# Side-chain changes in a minibinder against Death-on-curing protein

The starting design was an 83-residue minibinder that laid its second and fourth helices against a largely helical face of the Death-on-curing protein from Eubacteriales. All structures and binding effects described here were computed, not measured.

Target: MIVLSTQKVMQLHRFLMQETGGLDGLRDEGLFDSAVQGPFATFGGQELYPSIEEKAAKLGVTLTKNHAFLDGNKRIGAYALLIFLDVNGVAMEYSDADLISLGLGMADGTLDYEDVMGWIHKHKTGELSQPDPT

Starting binder: SFYDEVEKRFNKQFEEEVPDDDDPDQEDDKKFFFSMFRVVIYGGFISEEALKKNDDLVQKLINDFIAKYKEFDAEKKALRAAQ

Predicted structure:
Amino acid sequence: MIVLSTQKVMQLHRFLMQETGGLDGLRDEGLFDSAVQGPFATFGGQELYPSIEEKAAKLGVTLTKNHAFLDGNKRIGAYALLIFLDVNGVAMEYSDADLISLGLGMADGTLDYEDVMGWIHKHKTGELSQPDPT
Amino acid sequence: SFYDEVEKRFNKQFEEEVPDDDDPDQEDDKKFFFSMFRVVIYGGFISEEALKKNDDLVQKLINDFIAKYKEFDAEKKALRAAQ
Repeated sequence: MIVLSTQKVMQLHRFLMQETGGLDGLRDEGLFDSAVQGPFATFGGQELYPSIEEKAAKLGVTLTKNHAFLDGNKRIGAYALLIFLDVNGVAMEYSDADLISLGLGMADGTLDYEDVMGWIHKHKTGELSQPDPT
Repeated sequence: SFYDEVEKRFNKQFEEEVPDDDDPDQEDDKKFFFSMFRVVIYGGFISEEALKKNDDLVQKLINDFIAKYKEFDAEKKALRAAQ
């Protein structure tokens, strides 16, 4: 499993701010670290978010709601979720409107973790697999 | 498809400009940047029609992502050396 480190999420945020505008940088480093580590939280030696999809949903919701960046908290949450799914082999299909609605719903609190899990399930098309043998 | 060809073009240039090194994180870092490139293209930052009409724009995106990887990698290695 490929993990999005704080450095990777920071690089993603820098890229998003460069392409769409907004202030670069963190408002709160502690809330940022909490959001990045949250998907890997355990209780009694058990992962709270064992699947790739559960980790992606937790990452997206927490990055958005923790509001750790000066700008782009909605976008970093949505894109970090999607990139985490993609880099770990989960295929997705969605419109621009679906992506915008996801980001807005996480930011305004109308989509909680369970709602985001539903969104992922609805738009998942399959697992990325190795090419078929010839 | 058009996006499949752009992705193949990005991957070819990326592998040419970023040769394998002895960093155990390199493979994961390169996969992350490839996924960023794919999600940004599919995420509609720039319309498919604009990309189809302007190959210079496609090439600029490829060059920008590879340059960002090199900056990221240099920063990572500089922080590691300072520890």

From helix 2, binder F32, M36, V39 and V40 covered a hydrophobic patch formed by target L4, L12, F15, Y79, L82 and I83. Binder D29 and R38 flanked it, making salt bridges to target K8 and D86. Binder F45 reached from a loop to the surface around target T20, while helix 4 ran along target Q7, Q11, R14, F15 and Q18. This design was the first reference, the best so far on which each round was built.

Round 1. Carrying D29Y and S35K, the design was predicted to bind far more weakly than the reference. Y29 still touched target K8 but lost the salt bridge, K35 traded the serine's hydrogen bonds for a salt bridge to target D86, and the binder shifted. Either change could have been responsible.

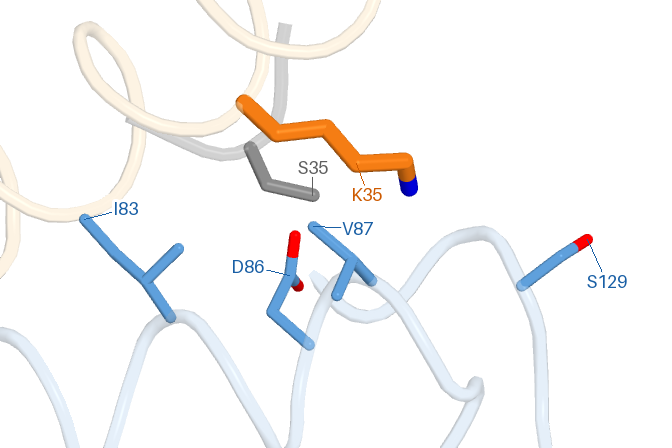
S35K beside target I83, D86 and V87, with the old side chain gray, the new one orange and target residues blue. The close-ups each come from a single predicted structure, whose polar contacts are dashed; the description keeps to bonds found in a majority of the models.

Round 2. The F33R and K76H variant was expected to bind less avidly than the reference. R33 gave up the phenylalanine's contact with target Q11, and position 76 moved from target Q7 to R14. In the shifted pose, binder S35 also let go of target V87.

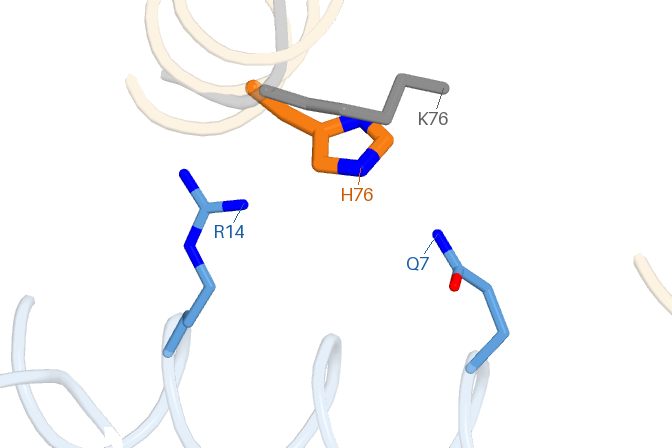
K76H with target Q7 and R14, the old binder laid onto the new pose.

Round 3. The binder was changed by D29E and K31Y, and the prediction was a large impairment. Y31 kept target I2 and added P133, but E29 only grazed target K8. Keeping the charge had not kept the salt bridge, suggesting that side-chain length mattered there.

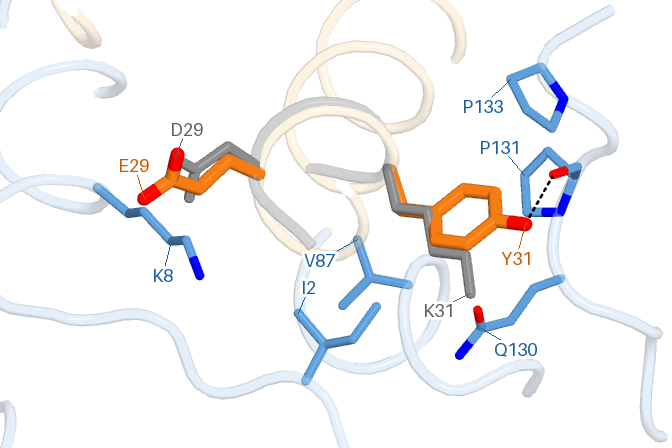
K31Y and D29E near target I2, K8 and P133.

Round 4. The complex with the F65Y variant was computed to be about as tight as the reference. Either ring rested against target F15, and the added hydroxyl apparently made little difference. The reference kept F65.

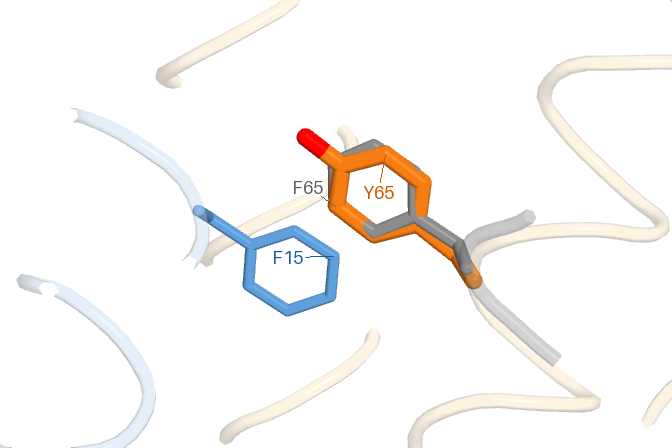
F65Y beside target F15.

Round 5. With K31R and S35K, the design was predicted to be a far weaker binder than the reference. The original residues had touched target I2, D86 and V87, but the variant could not be placed reliably. S35K had now appeared in two poor pairs, which cast suspicion on it without isolating it.

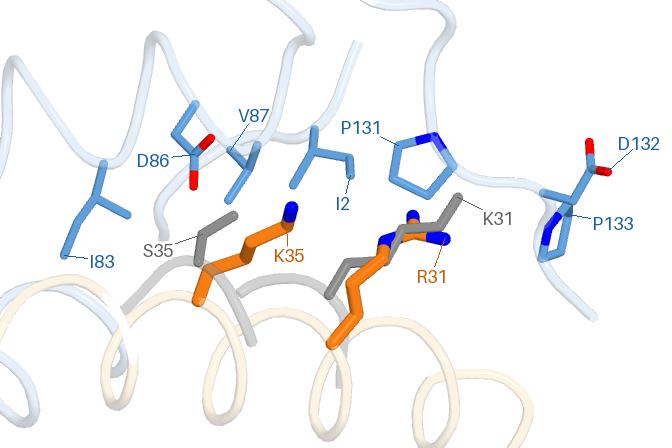
S35K and K31R near target I2, D86 and V87.

Round 6. The G43I variant was expected to bind about as well as the reference and was not kept. Where glycine had hardly reached the target, isoleucine met its Y79, Y94 and L99. Binder S35 lost its hydrogen bond to the target V87 backbone and binder V39 left target L82, perhaps cancelling the gain.

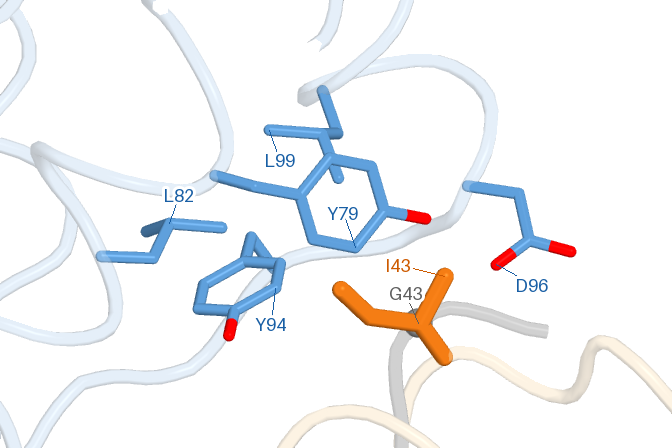
G43I among target Y79, Y94 and L99.

Round 7. The changes were D28G and F72Y, and modelled binding fell below the reference. G28 barely reached target I2, and glycine may also have loosened the helix. Y72 stayed against target Q7, K8 and Q11 but lost the backbone hydrogen bond to Q7.

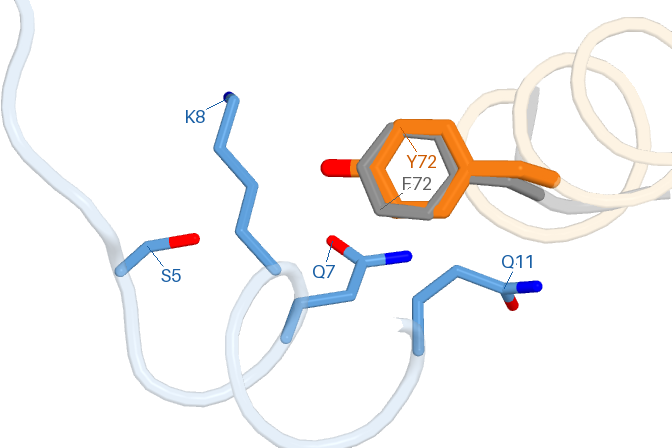
F72Y with target Q7, K8 and Q11.

Round 8. The complex carrying F32L and R38G was computed to be far less tight than the reference. No dependable pose emerged. The changes removed a ring lying against target L4, K8 and I83 and the charge paired with target D86, and either loss could plausibly have unseated helix 2.

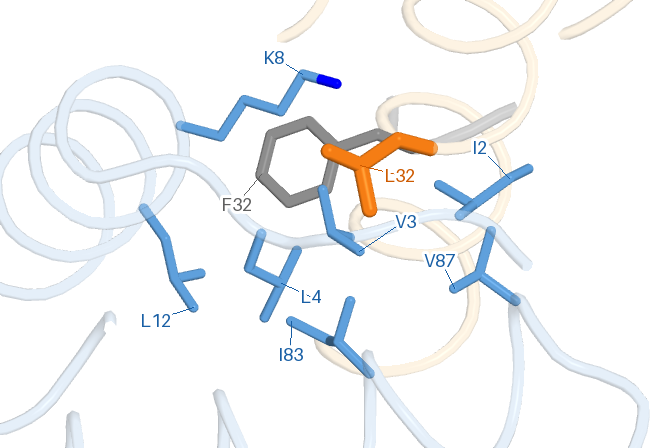
F32L among target L4, K8 and I83.

Round 9. Carrying D28I, the design was predicted to bind more weakly than the reference. Isoleucine touched target I2 as aspartate had, so the local contacts did not explain the result. Farther away, binder F72 lost its backbone hydrogen bond to target Q7.

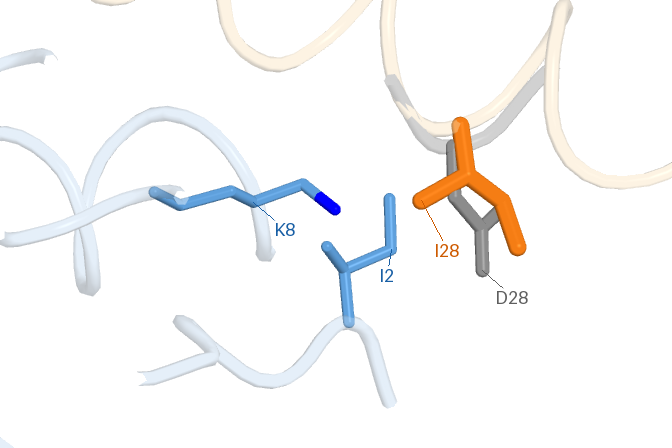
D28I beside target I2 and K8.

Round 10. The F45L and F65M variant was expected to bind more avidly than the reference, and it became the new reference. Of target L16, E19, T20 and Y79, L45 retained only T20, while M65 stayed on target F15. Binder F32 gained target Q11 and binder M36 gained target Q11 and F15, though binder S35 lost target V87. Replacing the rigid rings may have let neighbouring residues settle, but neither change could be credited alone.

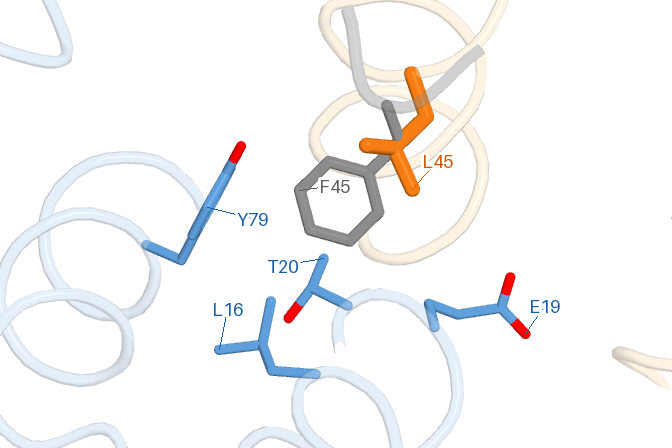
F45L with target L16, E19, T20 and Y79.

Round 11. The binder was changed by V40L, and predicted binding was impaired relative to the new reference. Both side chains touched target F15, L16 and Y79, but binder M36 lost target F15. The larger leucine may have crowded a space that valine already filled.

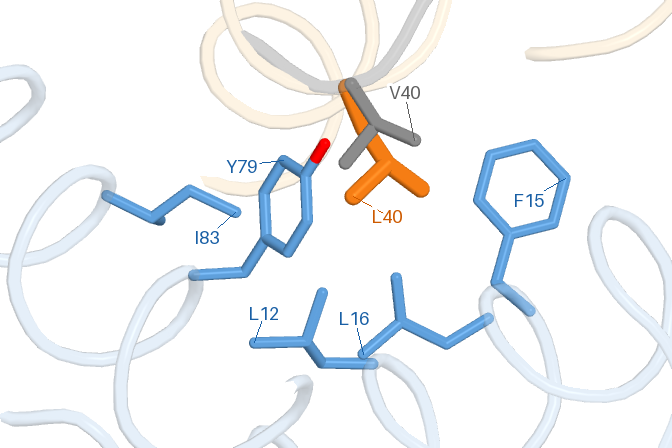
V40L among target F15, L16 and Y79.

Round 12. The M36F complex was modelled as less tight than the reference. The ring kept target Q11, L12 and F15 and added I83, but binder F32, V40 and M65 lost target Q11, L16 and F15, respectively. Flexible methionine probably shared the space better.

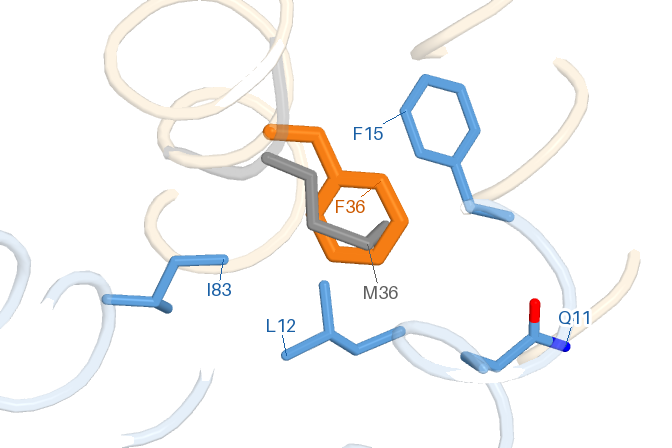
M36F among target Q11, L12, F15 and I83.

Round 13. With V40T and K76Y, the design was predicted to bind far more weakly than the reference. T40 kept target F15, L16 and Y79, presumably at the cost of placing a hydroxyl in hydrophobic surroundings. Y76 lost the lysine's contact with target Q7.

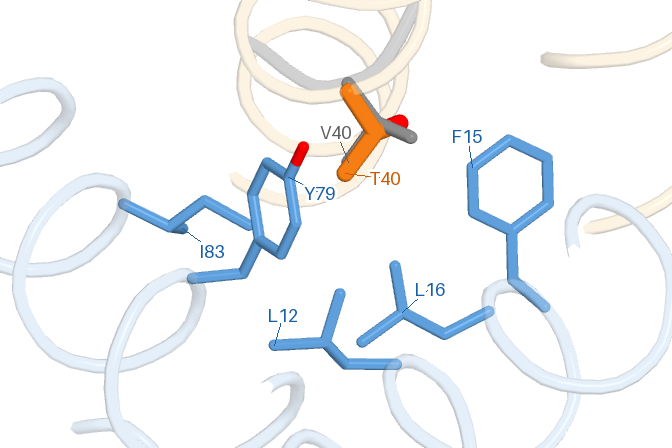
V40T among target F15, L16 and Y79.

Round 14. The K76L variant was expected to bind less avidly than the reference. Leucine found no lasting partner where lysine had lain against target Q7. A long side chain with a charged tip may have better suited this polar edge.

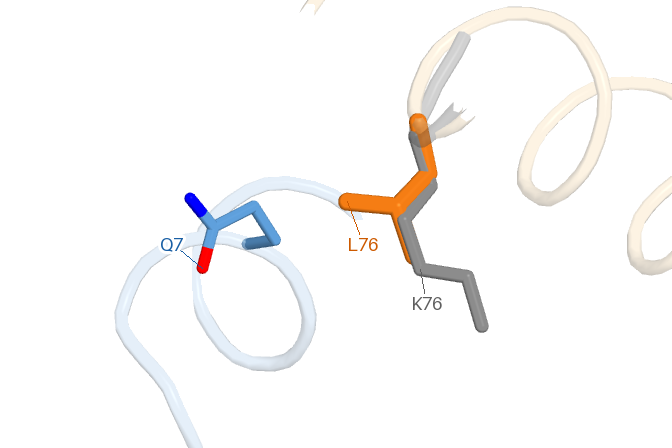
K76L near target Q7.

Round 15. M36F and V40L were combined, and computed binding dropped far below the reference. F36 again added target I83, while L40 lost target L16. Each change had been unfavorable alone, and their bulk seemed to compound the problem.

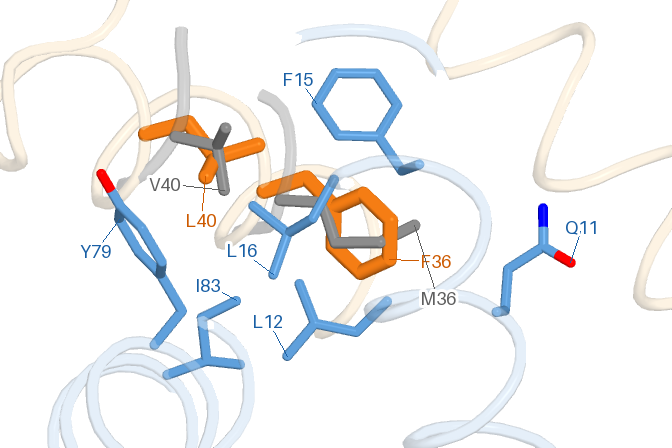
M36F and V40L with target L12, F15, L16, Y79 and I83.

Round 16. The S35F complex was predicted to be far less tight than the reference. Serine had hydrogen-bonded to target D86, which phenylalanine's side chain cannot do. The ring may also have been too large, but the pose was too uncertain to show this.

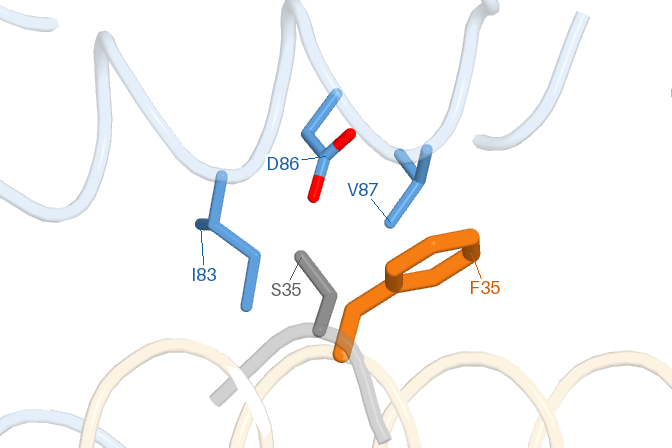
S35F near target I83, D86 and V87.

Round 17. Carrying F34R, the design was predicted to bind more strongly than the reference and replaced it. Neither residue made a stable target contact, so the effect seemed indirect, perhaps because arginine suited an exposed position. Binder S35 regained its packing against target D86 and V87 and its hydrogen bond to the V87 backbone, while binder F32, F33 and M36 left target Q11.

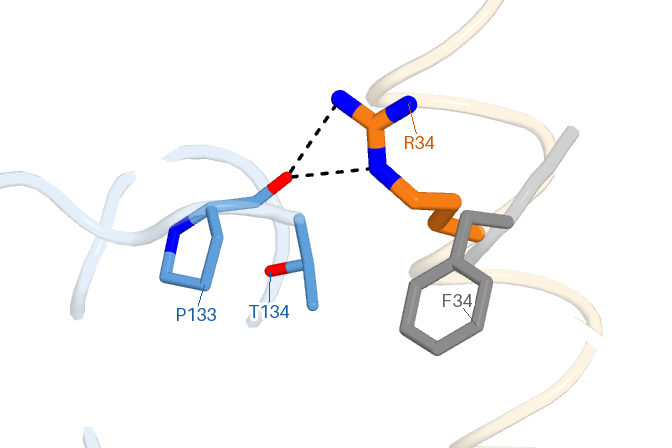
F34R with target P133 and T134.

Round 18. The R38A and V39L variant was expected to bind far less avidly than the reference. A38 lost the salt bridge to target D86, and L39 kept target Y79 and I83 but not L82 or D86. Binder S35 also slipped off target V87, so the damage appeared to centre on this corner.

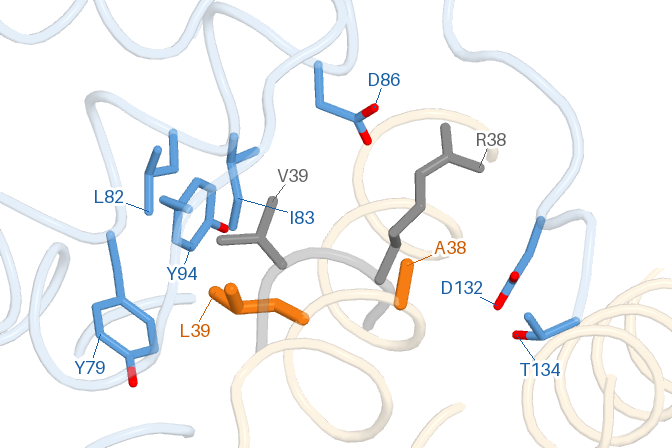
V39L and R38A near target Y79, L82, I83 and D86.

Round 19. The binder was changed by V39S and E71L, with a large predicted loss of binding against the reference. Small, polar S39 held only target Y79, giving up L82, I83 and D86. L71 could not make the glutamate's hydrogen bond to target Q11. Both losses may have contributed.

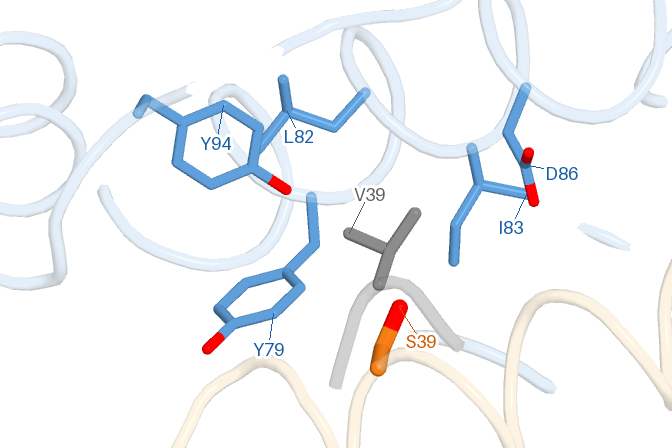
V39S among target Y79, L82, I83 and D86.

The best design came from round 17. It carried F34R, F45L and F65M and was predicted to bind far better than the start. In its confidently modelled interface, binder L45 touched target L16, E19, T20 and Y79, as the original phenylalanine had.

Final binder: SFYDEVEKRFNKQFEEEVPDDDDPDQEDDKKFFRSMFRVVIYGGLISEEALKKNDDLVQKLINDMIAKYKEFDAEKKALRAAQ

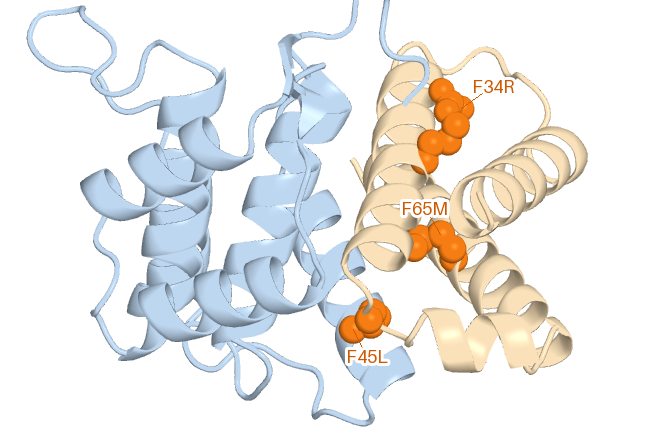
The final complex, with the target pale blue, the binder pale orange and the side chains changed by F34R, F45L and F65M as orange spheres.

Against this target, the predictions favored a closely fitted hydrophobic strip, with binder F32, M36, V39 and V40 over target L4, L12, F15, Y79 and I83. Extra bulk at binder 36 or 40 was disfavored, even where it added contacts. Around the strip they favored a small hydrogen-bonding serine at binder 35, aspartate at 29 facing target K8, arginine at 38 facing target D86, and keeping binder D28 and K76. The case for binder 29, 32, 38 and 39 rested only on paired changes, as did the preference for leucine at 45 with methionine at 65. Away from the interface, arginine was preferred to phenylalanine at binder 34. The things to avoid, by these predictions, were crowding the strip, placing a large residue at binder 35 and, less certainly, making the strip polar or breaking its flanking salt bridges.